Side-chain changes in a minibinder directed at YedF

The target was the sulfurtransferase-like selenium metabolism protein YedF.

Target sequence: MTKTTVILHSESLGRGSDELGKSMTGAFLLKLWGSDRKPDTIIFYNSAVHLLTEKSSVLDSLTGLSKAGVDLVACQKCIGYYELEKKVVIGRIVEMQEIVGILMKSDKVITP

Starting minibinder sequence: SEIEEDEELYERVLRRVQRYRRGKRNGEPPNAPQEEGYKGFPLDDDDADLAEKLARPLERRIRRLKRAAQ

This is the structural model for those sequences.
């Protein structure tokens, strides 16, 4: 049984245009929701934690992924830094120790 | 409820696809920036097709749950 984890490091995929990078994040998550092969966990840290809030442009894809059994995991330190405790609407907020545990138990870690 | 959550997701997804396709048909920018009320990332044709395809399992689940509630 292979455990696959995806890490999103920011709201924006890649480096360069923020607008393009945010569009790429949206396309990635929609295609992942439509994929027959899904990760077991998506970890959100740094600015990526904004994707879990009610104003996020990707909430429909994340809701679809969650309903398909994908574990959505947010870094507590990042949530606190951006003051998002009351704005997160999906996923679960965990401490870094749990994130390390998830990564060390993963057979494959993907950073798009 | 679970039925209501699925219906909301279904409607949001289909509304996004319809809005995108209407813009394309009318020769307008289908993803023109809408700072206020923006509720999704910019789509392209492949994204719209996929999003519509993903709504079908939601529709089937909604129908099944409603039948079970009768």

All structures and effects on binding described here were predicted computationally, and none was measured.

The first mutant carried Pro57Arg, at a site in the binder's second helix where proline made no lasting contact with the target. Predicted binding was much stronger, and this mutant replaced the starting design as the reference for comparison. Arg57 lay near the target's Lys38, a like charge that could hardly explain the gain. Elsewhere, however, binder Pro42 now rested against target Ser23, and binder Leu58 against target Trp33. Because proline interrupts helical hydrogen bonding, its removal may have let the helix settle better against the target.

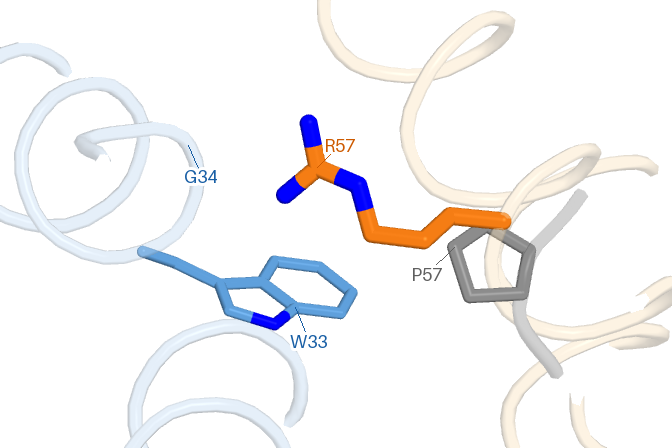
Pro57Arg beside target Trp33 and Gly34, with the old side chain in gray, the new one in orange and target residues in blue. Here and below, any dashes link polar atoms that lie close in one sampled model; only those that persist from model to model count as bonds in the text.

Phe41Tyr added a hydroxyl to a ring in the binder's loop that lay against target Gly26 and Leu30. The mutant had lower predicted affinity and was set aside. Tyrosine only grazed Gly26, and the loop's contacts were rearranged: binder Leu43 replaced Pro42 against target Ser23, and binder Lys39 formed a salt bridge with target Glu19. The nonpolar surface that accepted phenylalanine probably accommodated the longer, more polar side chain less well.

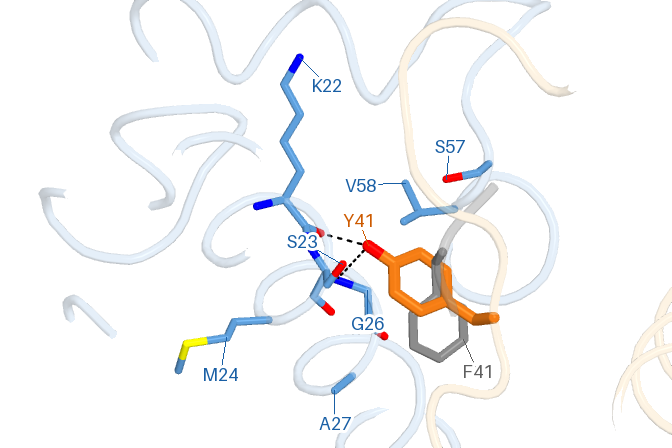
Phe41Tyr among target residues including Ser23, Gly26, Ala27 and Ser57.

In the second helix, Asp47Leu replaced an aspartate that touched target Leu30 and formed a salt bridge with target Lys31. Predicted binding was stronger, and the change was carried forward. Leucine contacted target Ala27, Leu30 and Lys31. Together with the hydrocarbon stem of the lysine, this patch is largely nonpolar, and covering it appeared to be worth more than the charge pair.

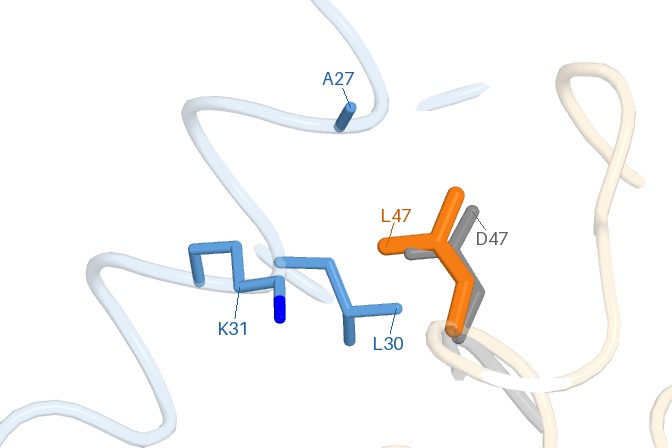
Asp47Leu with target Ala27, Leu30 and Lys31.

Gly40Ser altered a loop glycine that lightly brushed target Ser57. Predicted affinity was essentially unchanged, and the reference was kept. Serine made the same marginal contact. Binder Tyr38 and Phe41 gained contacts with target Lys55 and Val58, respectively, without evident benefit.

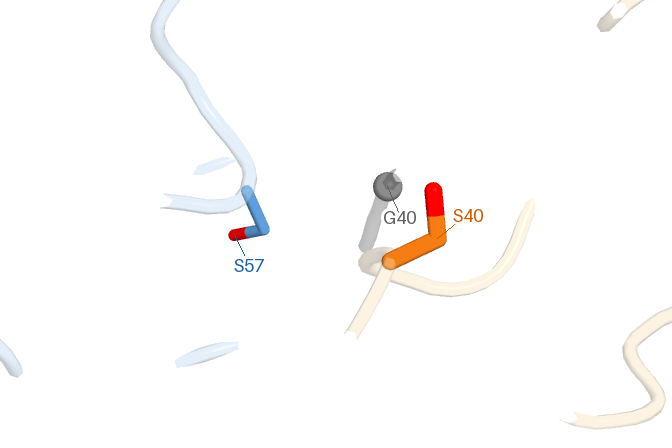
Gly40Ser next to target Ser57.

The next mutant combined Gly40Ser with Asp6Leu, which replaced a first-helix aspartate salt-bridged to target Lys67. The pair gave higher predicted affinity, and both changes entered the reference. Leu6 lay against Lys67, while binder Arg61 now touched that lysine and hydrogen-bonded to its backbone; binder Val13 lost contact with target Asp60. Ser40 still only brushed target Ser57 and had been neutral alone, so Asp6Leu was the likely source of the gain. Here too, nonpolar contact with a lysine seemed preferable to an aspartate's salt bridge, perhaps because binder Glu5 still paired with the charge.

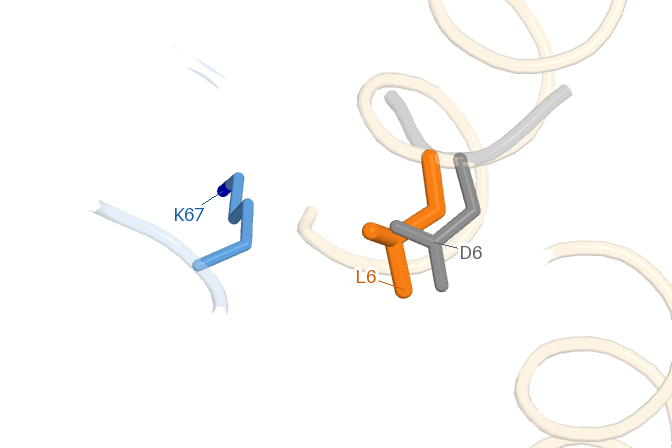
Asp6Leu alongside target Lys67.

Phe41Thr removed the loop ring, which in this reference contacted target Gly26, Leu30 and Ser57. Binding was predicted to be weaker. Threonine found no stable partner, and the binder shifted on the target. Binder Arg16 took over the salt bridge to target Asp60 from Arg12 and reached target Leu30 and the Ser57 backbone, while binder Pro42 left target Ser23. A small polar side chain presumably could not fill the space through which the ring had held the loop in place.

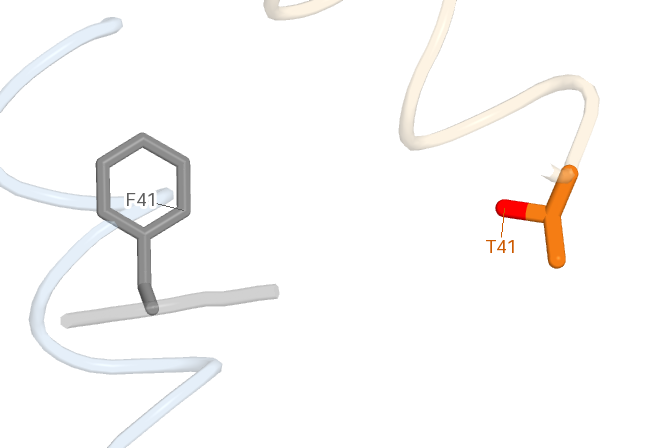
Phe41Thr, with the earlier binder superimposed on the mutant's pose and no target residue near enough to draw.

Leu9Tyr and Asp46Phe were made together. Leu9, in the first helix, had nestled against target Trp33, Asp60 and Thr63, and Asp46, in the second, had formed a salt bridge with target Lys31. Predicted affinity was far lower. The mutant could not be placed reliably on the target, so its contacts offered no explanation. Crowding by tyrosine and loss of the salt bridge were both plausible, but neither change was tested alone.

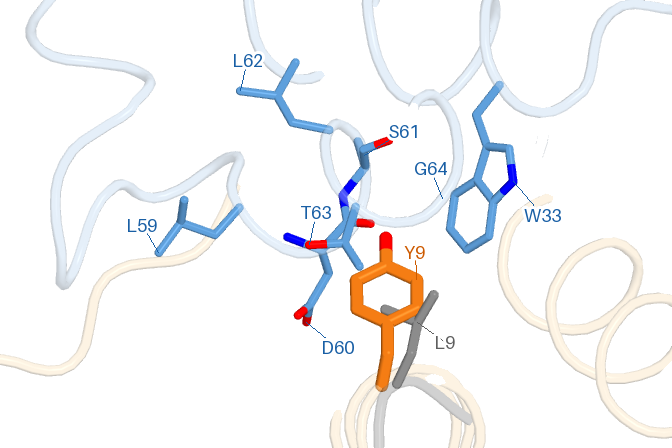
Leu9Tyr, superimposed on the reference pose, among target residues including Trp33, Asp60 and Thr63.

Leu47Trp enlarged the side chain covering target Ala27, Leu30 and Lys31. Much weaker predicted binding resulted. Tryptophan touched the same residues, but binder Asp46 lost its salt bridge to Lys31 and binder Pro42 parted from target Ser23. New contacts from binder Phe41 to target Ala27 and from binder Arg57 to target Asp36 did not compensate. The indole was probably too bulky to fit without disturbing its neighbours.

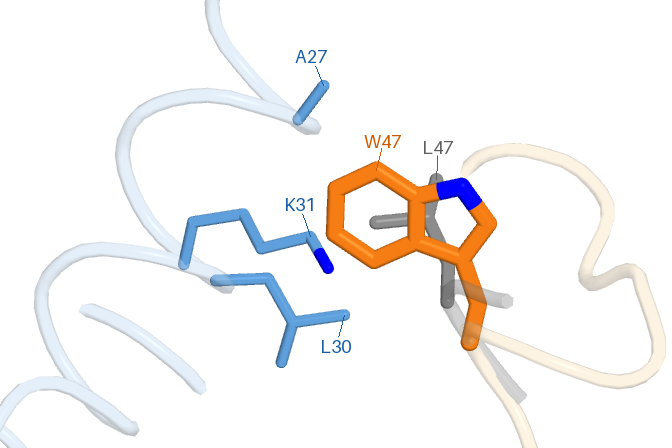
Leu47Trp with target Ala27, Leu30 and Lys31.

Leu14Arg placed a charge at a first-helix position that had no consistent contact with the target. Predicted binding stayed about the same, and the change was not retained. Arginine did not engage the target either, which probably explained why so different a residue was tolerated.

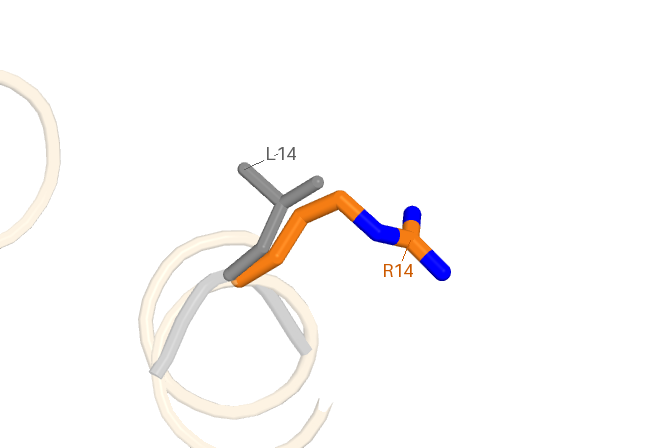
Leu14Arg, with no target residue near enough to draw.

In the loop, Lys39His replaced a lysine resting on target Ser57. No appreciable difference in predicted affinity followed, and the reference stood. Histidine preserved the contact, suggesting that it required neither the length nor the full charge of lysine.

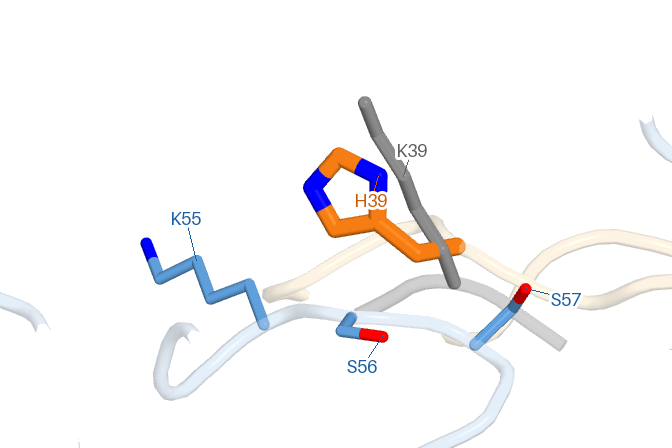
Lys39His near target Lys55, Ser56 and Ser57.

Arg61Tyr exchanged the second-helix arginine that lay against target Lys67 and hydrogen-bonded to its backbone. This mutant was predicted to bind much more weakly. Tyrosine held no persistent contact, and binder Arg12 no longer packed closely against target Asp60. The rigid ring apparently could not reproduce the flexible reach and hydrogen bonding of arginine.

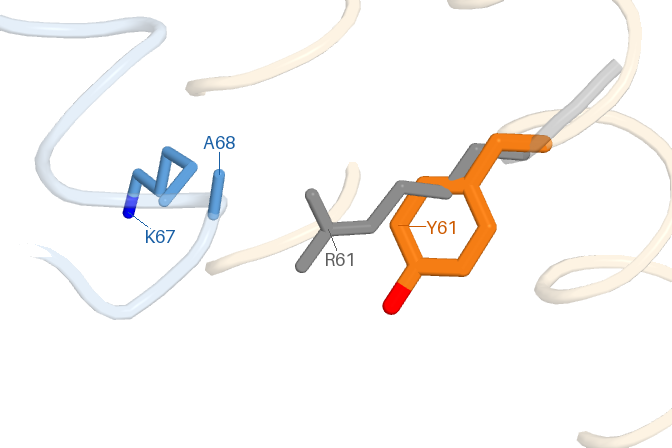
Arg61Tyr with target Lys67 and Ala68.

Phe41Asn put an amide in place of the ring that touched target Gly26, Leu30 and Ser57. Predicted affinity was lower. Like threonine, asparagine failed to engage the target, and the binder moved, with its Arg16 again replacing Arg12 at target Asp60 and its Pro42 leaving target Ser23. The shared response pointed to loss of the phenyl ring as the likely cause.

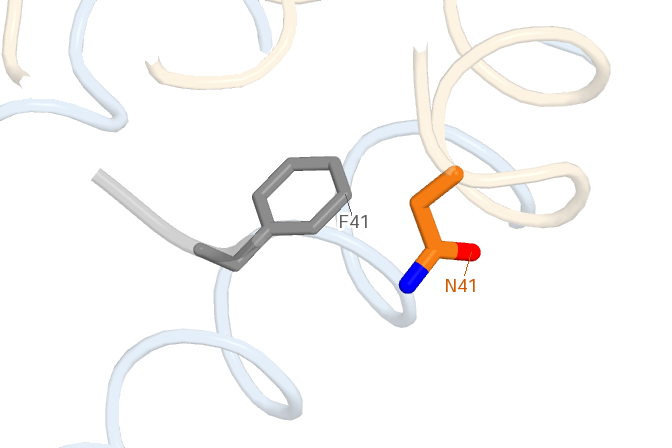
Phe41Asn, with the earlier binder overlaid on the mutant's pose and no target residue within drawing range.

Leu58Gln changed a second-helix leucine that contacted target Trp33. Predicted binding proved far weaker. Glutamine did not maintain that contact, and binder Arg61 lost its packing against target Lys67, although binder Val13 regained target Asp60. As the two side chains are similar in size, the polarity of glutamine was the likelier problem beside the nonpolar indole.

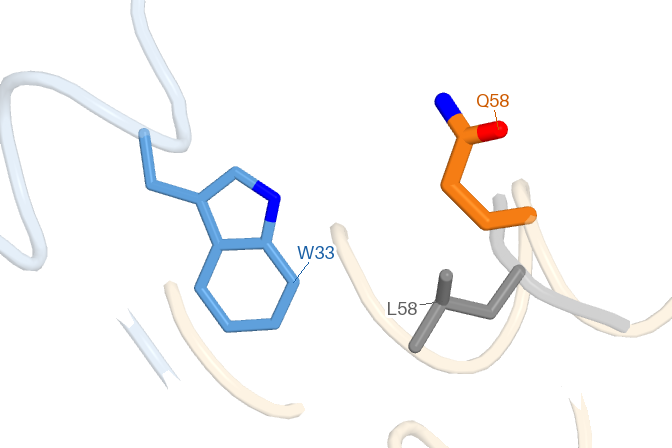
Leu58Gln beside target Trp33.

Leu47Arg introduced a positive charge where leucine had covered target Ala27, Leu30 and Lys31. The result was a much lower predicted affinity. Arginine retained only the contact with Leu30. Its charge was probably unwelcome on a nonpolar patch beside a lysine. Taken with aspartate and tryptophan, this suggested that the site suited a hydrophobic residue of moderate size.

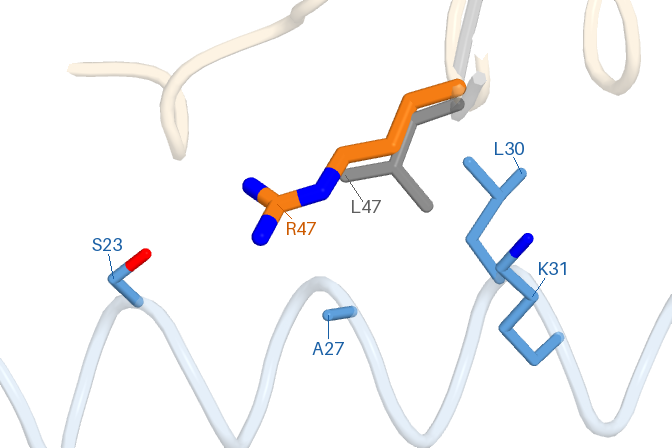
Leu47Arg with target Ser23, Ala27, Leu30 and Lys31.

Tyr38Trp enlarged a loop residue that only skimmed target Lys55 and Asp60. Predicted binding was comparable to that of the reference, which was retained. Tryptophan reached target Leu59, while binder Arg12 lost its packing against Asp60. These effects may have cancelled, or both may have been minor.

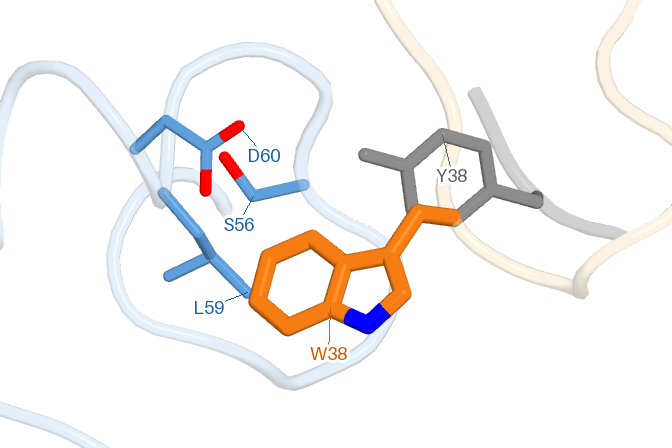
Tyr38Trp near target Ser56, Leu59 and Asp60.

Leu9Ala and Leu54Asn together altered both helices. Leu9 had touched target Trp33, Asp60 and Thr63, and Leu54 had touched target Trp33 and Gly34. Affinity was predicted to be far lower. Ala9 kept only Thr63 and Asn54 only Trp33, and added contacts by binder Val13, Phe41 and Ala51 did not make up the deficit. Thinner nonpolar packing around Trp33 was a likely cause, though the share of each change could not be separated.

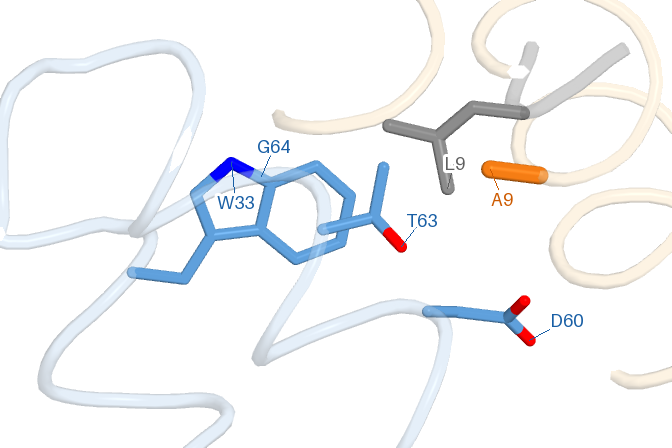
Leu9Ala with target Trp33, Asp60, Thr63 and Gly64.

Arg57Pro restored the starting proline in place of an arginine that, in this reference, hydrogen-bonded to the backbone of target Gly34. The reversion weakened predicted binding. Proline again had no lasting contact, and binder Arg61 ceased to pack against target Lys67, although binder Val13 and Ala51 gained contacts with target Asp60 and Leu30. Both the missing hydrogen bond and a less regular helix may have contributed.

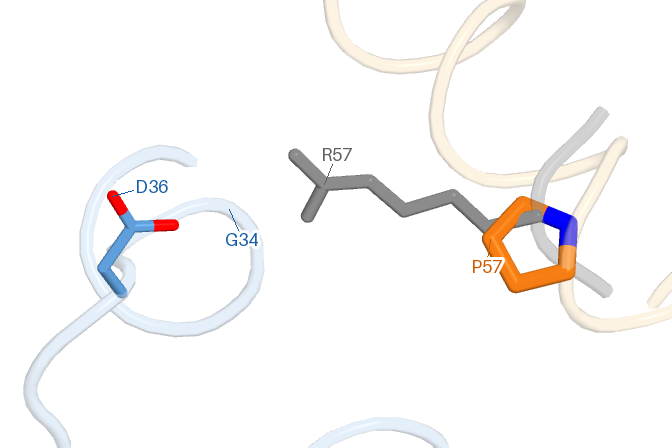
Arg57Pro with target Gly34 and Asp36.

The best design of the series was therefore the reference carrying Asp6Leu, Gly40Ser, Asp47Leu and Pro57Arg. Its interface was modelled with confidence, and its predicted binding was much stronger than that of the starting design.

Its sequence was: SEIEELEELYERVLRRVQRYRRGKRNGEPPNAPQEEGYKSFPLDDDLADLAEKLARRLERRIRRLKRAAQ

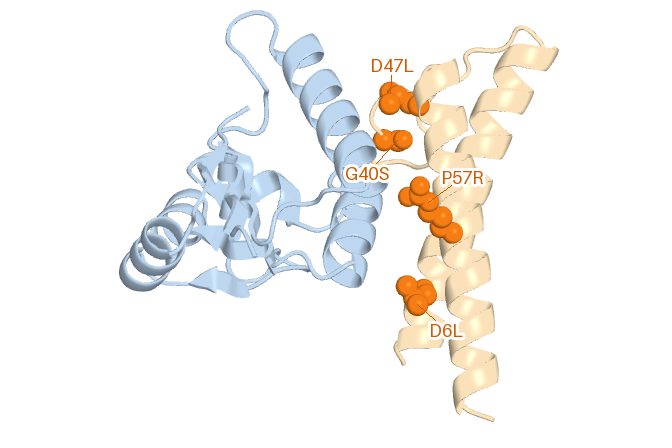
The whole final complex, with the target in pale blue, the binder in pale orange and side chains that differ from the start as orange spheres.

Overall, the predictions favored a binder that covered the target helix from Gly26 to Gly34 with well-fitted nonpolar side chains. On the binder, these were phenylalanine at position 41 over target Gly26 and Leu30, leucine at 47 over target Ala27, Leu30 and Lys31, and leucine at 58 against target Trp33. Binder Leu9 and Leu54 also flanked Trp33, although they were changed only in double mutants. Around this core, the preferred binder had leucine at 6 against target Lys67 and arginines at 57 and 61 reaching the target backbone at Gly34 and Lys67. It also kept salt bridges from its Glu5, Arg12 and Asp46 to target Lys67, Asp60 and Lys31, respectively. Binder positions 14, 38, 39 and 40 tolerated the changes tried. The predictions disfavored proline at 57, charge or great bulk at 47, a polar residue at 58, tyrosine at 61, and either a small polar residue or an added hydroxyl at 41.